# A three-helix minibinder on a DUF4364 protein

One phenylalanine stands out in the binding site of this DUF4364 family protein from Gudongella. It sits in a loop, while the other residues of the site belong to helices. A 64-residue minibinder meets this surface with its first and third helices.

Target sequence: MFQGMSEDTALQRLILLKITSSSMSNITNTKISEAAIENFDMNFFQVQQHLSELTESGFLASSKFGGEVTYSITDAGDSILELFKDKLSDQISSLVESLFITSGQLQGADASYFLSETGEYSVDLVLTERGLTIFRLTLSIPDEIQAKKICSNWKLEPSNIFGKIMKIIDPV

Starting binder: SEEDRRRILQKLQDLLDAKDRGELTNEEVKEEEEKIRKEAEVIGSPDLMSIFEFFVKYFGAKEN

A model of the two together, with the target as the first chain:
Amino acid sequence: MFQGMSEDTALQRLILLKITSSSMSNITNTKISEAAIENFDMNFFQVQQHLSELTESGFLASSKFGGEVTYSITDAGDSILELFKDKLSDQISSLVESLFITSGQLQGADASYFLSETGEYSVDLVLTERGLTIFRLTLSIPDEIQAKKICSNWKLEPSNIFGKIMKIIDPV
Amino acid sequence: SEEDRRRILQKLQDLLDAKDRGELTNEEVKEEEEKIRKEAEVIGSPDLMSIFEFFVKYFGAKEN
């Protein structure tokens, strides 16, 4: 079934693209490498070579944040994943997604909504860090679909959203 | 354009699917790749060309 080294290389690169895409935000070289080595029979040097070539080809974008190289997937990289989705087994795809569902959620980030007596939806967004509530935002939203979307977005990127809010409130 | 980009990606998807189902000879895959390459070159999107080259390198009509 294997078609030699080219198929192995292609699969490894598709896995790295999937890992990067599943994080939903920039992810460090270290975190990508750990996921690949621990779960997908890759060594550190293979991962570094793959990341370099994926970036050079335009499927990943790299930047520095806090002195570390971070990666995000590009539109071209997303197109590669969609085009070749059947080359990743369901087991591989599910494993990758489960790694980032668990580790990509900020611990203690909660969101809920309920229909209030005003006829609008009361949305409650909470960020807890090390056992302490560090942020709570309550919104009144007239549309249920919008309220659901706000809650979902919060749970996906709570630290990023919190950081942007703080930048607006405390700009310097 | 975004419409042209989606059209080319769909053609690549259709080619991959037909190849994986064994519906095409290697020569037919090569012929279809060349048609798609020429269309992608007319559009002139560097992203499309990178995607096409990835397809050919790893999943295309490699003889032998």

All structures and binding effects here are computed estimates, not measurements. Each design is built on, and compared with, the best one so far, called the reference. Mutations always refer to the binder.

## Helix 3 and the hydrophobic patch

The first design combines Leu9 to Gln and Asp20 to Asn in helix 1 with Phe54 to Met and Tyr58 to Trp in helix 3. It shows greatly reduced predicted binding, with no reliable placement on the target. In the reference, Leu9 rests on target Ser79, Asp20 pairs with target Lys87, and Tyr58 hydrogen-bonds to target Arg13. Phe54 lies against the target's Leu14, Ile80, Phe84 and loop residue Phe59. No single mutation can be blamed.

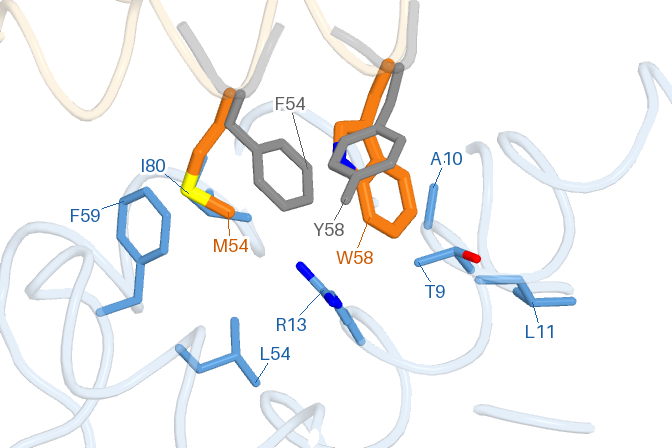
Tyr58 to Trp and Phe54 to Met, overlaid on the reference pose near target Arg13, Phe59 and Ile80, with old side chains gray, new ones orange and target residues blue. Here and below, any dashes link polar atoms that lie close in one sampled model; the text goes by what most predictions agree on, which may be fewer bonds.

Leu16 to Met, Ile51 to Val, Tyr58 to Leu and Phe59 to Gln together bring a large predicted loss of affinity and an uncertain pose. In the reference, Leu16 (helix 1) covers target Phe84 and Lys87, and Ile51 (helix 3) covers target Ala76 and Ile80. Removing two aromatic rings while altering these neighbors may thin the hydrophobic face too much.

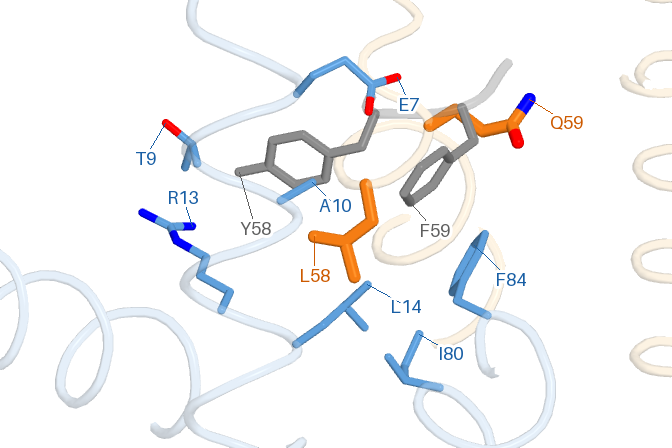
Tyr58 to Leu and Phe59 to Gln, overlaid on the reference pose near target Ala10, Arg13 and Phe84.

With Phe59 to Gln alone, affinity is estimated to be lower than the reference's. The binder's ring lies against target Ala10, Phe84 and Lys87, whereas glutamine finds no lasting partner. Binder Tyr58 shifts toward target Phe84 and Lys87, giving up target Thr9 and Arg13, and binder Lys62 comes near the like-charged Lys87. A polar amide apparently cannot fill the ring's place.

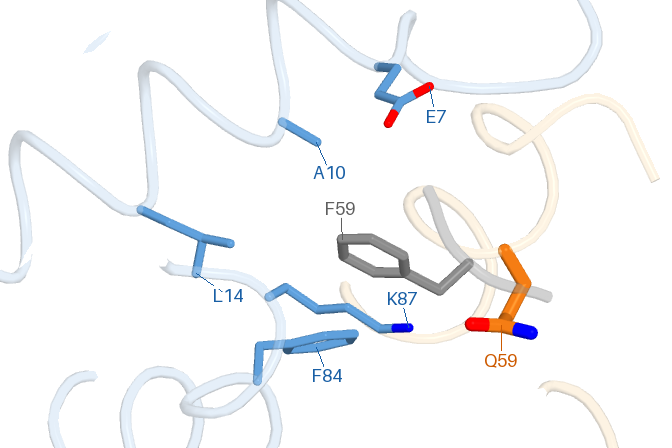
Phe59 to Gln beside target Ala10, Phe84 and Lys87.

## The flank at target Ala76 and Ser79

The Glu2 to Ser variant shows essentially unchanged predicted binding. Neither side chain, at the start of helix 1, keeps contact with the target. The starting design remains the reference.

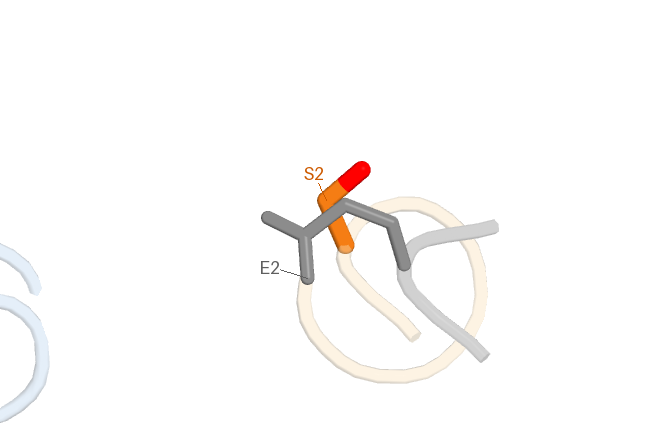
Glu2 to Ser, with no target residue close enough to draw.

Leu9 to Arg gives a predicted loss of affinity. Leucine sits against target Ser79, but arginine only grazes Ser79 and Leu83. Binder Arg5 also loses its hydrogen bond to Ser79, and binder Leu16 its contact with target Lys87. The long, charged side chain seems to loosen the seating of helix 1.

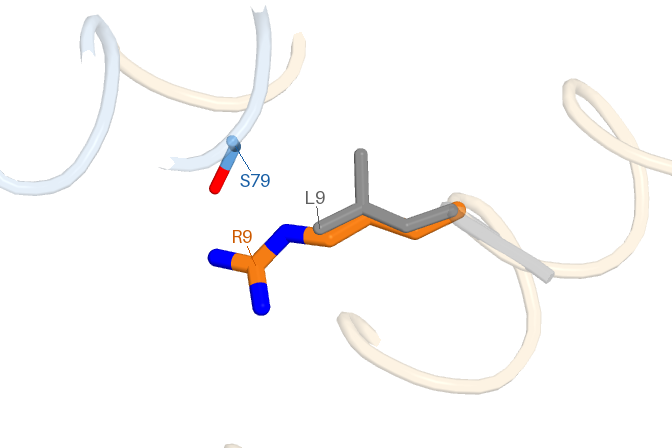
Leu9 to Arg beside target Ser79.

The affinity of the Asp47 to Ile variant is estimated to be far below the reference's, and its pose is unresolved. Asp47 touches target Ala76, a modest contact that does not explain so large an effect. Aspartate often stabilizes the first turn of a helix, so it may help shape the start of helix 3.

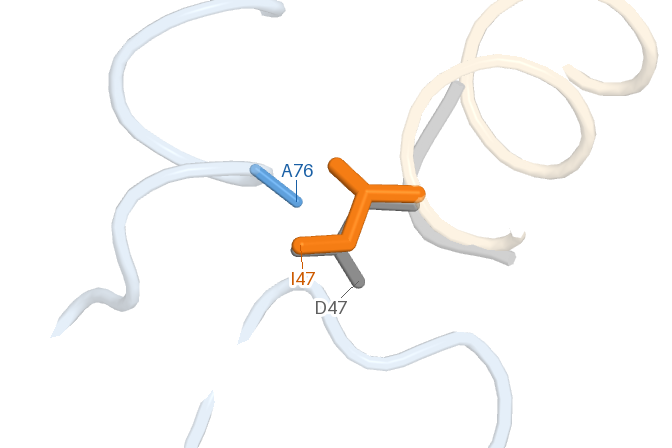
Asp47 to Ile beside target Ala76.

## The central pocket and its charged rim

The Phe54 to Tyr variant shows sharply reduced predicted binding and no dependable pose. The mutation adds only a hydroxyl, but the ring is surrounded by target Leu14, Phe59, Ile80 and Phe84. This nonpolar pocket probably offers neither room nor a hydrogen-bond partner for the extra group.

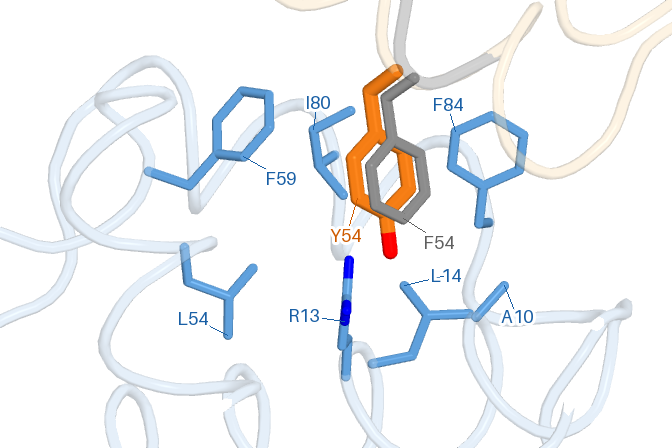
Phe54 to Tyr among target Leu14, Phe59, Ile80 and Phe84.

Gln13 to Arg, in helix 1, yields a predicted gain in affinity. Glutamine simply leans on target Leu83. Arginine keeps that contact, hydrogen-bonds to the Leu83 backbone and forms a salt bridge with target Asp86. Its reach and positive charge appear well matched to this acidic edge, and the design becomes the reference.

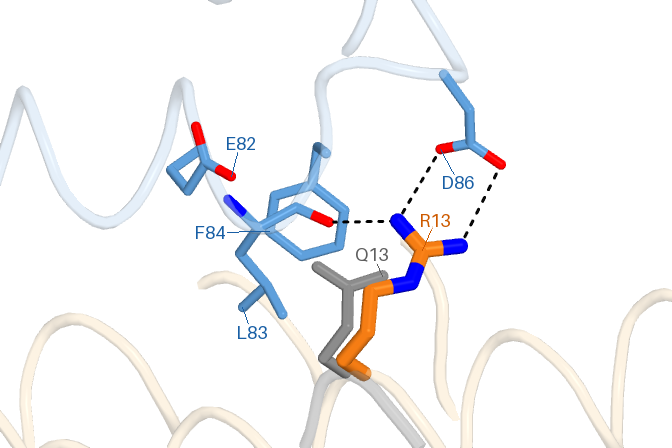
Gln13 to Arg beside target Leu83 and Asp86.

With Arg5 to Glu, Ile51 to Leu, Phe54 to Trp and Phe55 to Tyr, affinity is estimated to be much lower than the reference's. No convincing complex emerges. In the reference, Arg5 hydrogen-bonds to target Ser79, while Ile51, Phe54 and Phe55 span target Ile80 and Phe84. Tryptophan may crowd the pocket, though the other mutations could matter as much.

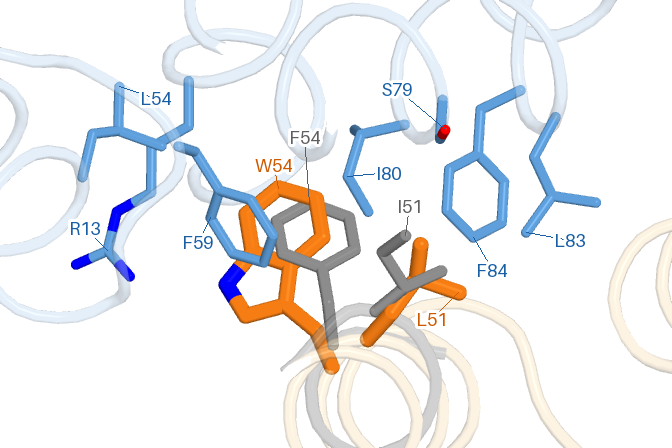
Phe54 to Trp and Ile51 to Leu near target Phe59, Ile80 and Phe84.

The Lys57 to Glu variant shows reduced predicted binding. Lys57, in helix 3, lies near target Arg13, so reversing its charge might seem helpful. Yet glutamate forms no stable contact with the target, and the contacts leave the decline unexplained.

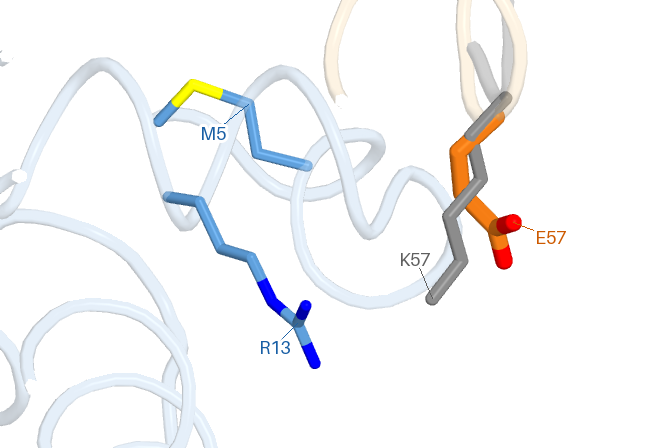
Lys57 to Glu near target Met5 and Arg13.

Tyr58 to His produces a predicted gain in affinity. Histidine preserves tyrosine's contacts with target Thr9 and Ala10 and its hydrogen bond to target Arg13, and it also nestles against that arginine. The smaller polar ring plausibly fits this rim more closely. This design is the new reference, with Arg13 and His58 both carried forward in the binder.

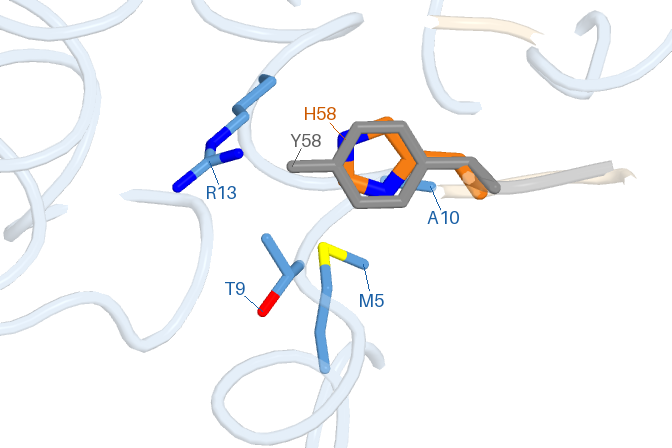
Tyr58 to His beside target Thr9, Ala10 and Arg13.

## The Phe84–Lys87 edge and the binder's outer surface

The affinity of the Phe59 to Tyr variant is estimated to be close to the reference's. Tyrosine meets the same target residues, Ala10, Phe84 and Lys87. Given the glutamine result, the ring seems to be what counts, and here a hydroxyl is tolerated, unlike at binder position 54. The mutation is not kept at this step.

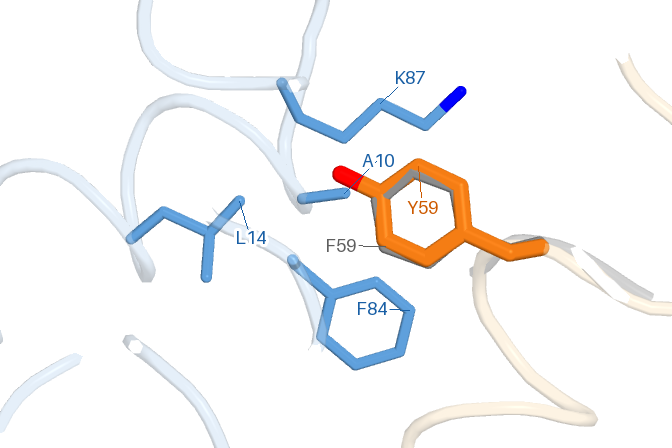
Phe59 to Tyr beside target Ala10, Phe84 and Lys87.

The Ala40 to Leu variant shows about the same predicted binding. The position lies in helix 2, and neither side chain engages the target. The reference stands.

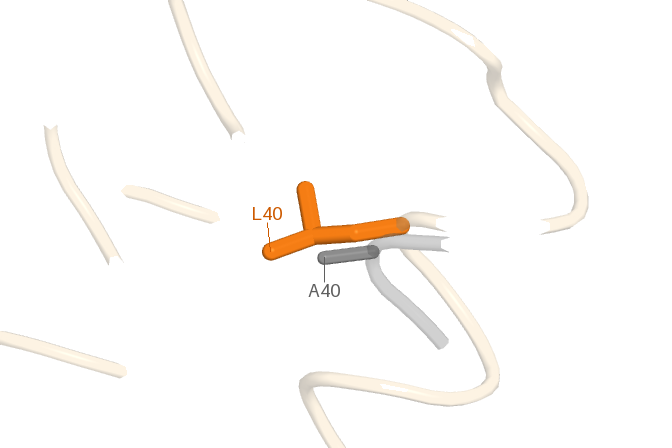
Ala40 to Leu, with no target residue close enough to draw.

Leu12 to Phe, Phe54 to Trp, Lys57 to Trp and Phe59 to Leu together cause a large predicted loss of affinity, leaving the pose in doubt. In the reference, Leu12 (helix 1) rests on target Leu83, and Lys57 now forms a salt bridge with target Glu53. The design gives up that charge and the ring at binder position 59 while adding bulk elsewhere, and these effects cannot be separated.

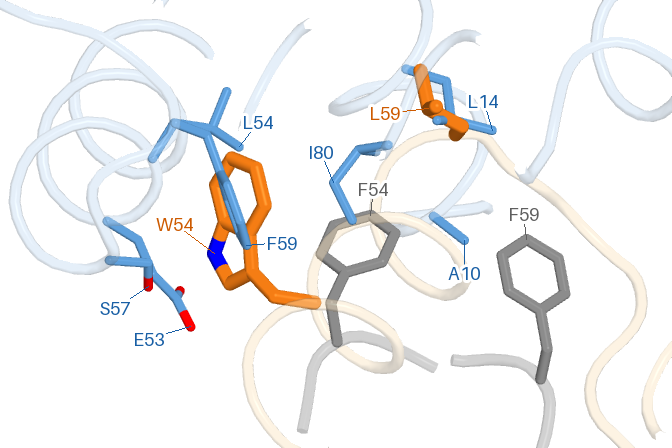
Phe54 to Trp and Phe59 to Leu, overlaid on the reference pose near target Leu14, Phe59 and Ile80.

With Glu2 to Ser, Arg5 to Lys, Ala40 to Leu and Phe59 to Tyr, affinity is estimated to be higher than the reference's. Lys5 hydrogen-bonds to target Ser79, which Arg5 by now only brushes. Tyr59 keeps the phenylalanine's contacts, and Ser2 and Leu40 stay clear of the target. Those three mutations each made little difference alone, which points tentatively to lysine, but it is never tested singly. All four enter the reference.

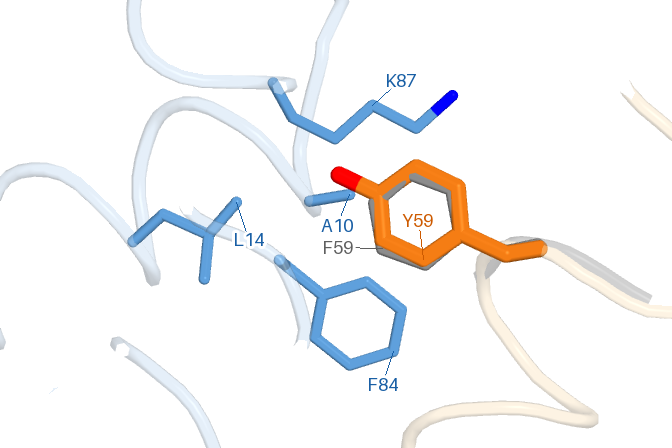
Phe59 to Tyr beside target Ala10, Leu14, Phe84 and Lys87.

The design with Arg13 to Phe, Leu16 to Asp, Ser50 to Glu and Tyr59 to Gln shows greatly reduced predicted binding and no trustworthy pose. It removes the charge that pairs with target Asp86 and puts polar groups where Leu16 and Tyr59 cover target Phe84. It also replaces Ser50 of helix 3, which touches target Phe59 and hydrogen-bonds to the backbone of target Ser57. Any of these could contribute.

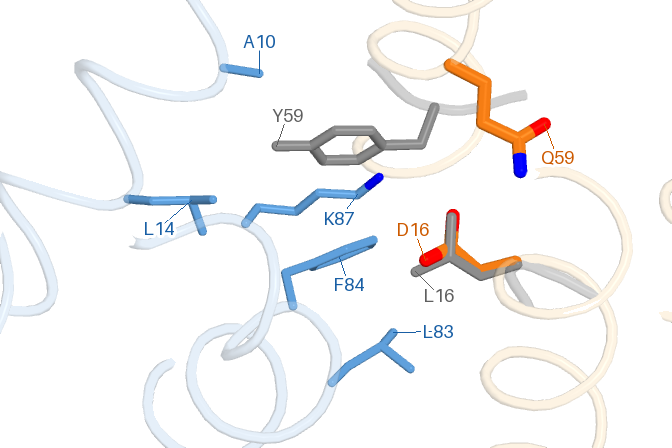
Tyr59 to Gln and Leu16 to Asp, overlaid on the reference pose near target Leu83, Phe84 and Lys87.

## The whole interface

The best design carries Glu2 to Ser, Arg5 to Lys, Gln13 to Arg, Ala40 to Leu, Tyr58 to His and Phe59 to Tyr. Its interface is modelled with confidence, and its predicted binding is far better than the starting design's.

Final binder: SSEDKRRILQKLRDLLDAKDRGELTNEEVKEEEEKIRKELEVIGSPDLMSIFEFFVKHYGAKEN

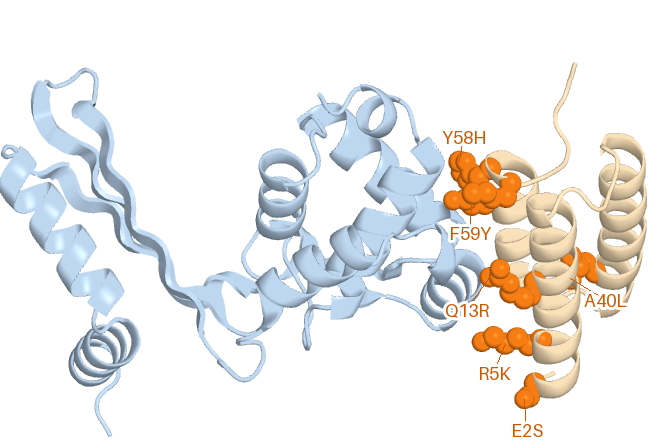
The final complex, with the target pale blue, the binder pale orange and the mutated side chains as orange spheres.

The predictions favor a hydrophobic center with a well-matched polar rim. Binder Phe54 fills the pocket formed by target Leu14, Phe59, Ile80 and Phe84, and binder position 59 wants an aromatic ring, Phe or Tyr. The binder's Leu9, Leu12, Leu16, Ile51 and Phe55 complete the nonpolar face, though only Leu9 is tested alone.

At the rim, the predictions favor arginine at binder position 13, facing target Asp86, and histidine at 58, facing target Arg13. The best design also keeps a hydrogen-bond donor at position 5 for target Ser79, Ser50 near the target's loop and Asp20 opposite target Lys87. Binder positions 2 and 40 appear permissive.

The changes to avoid in the binder, by the same predictions, are a hydroxyl on the ring at 54, glutamine at 59, arginine at 9, isoleucine at 47 and glutamate at 57. Every design that replaces Phe54, or mutates several contacting hydrophobic residues at once, is predicted to bind far worse.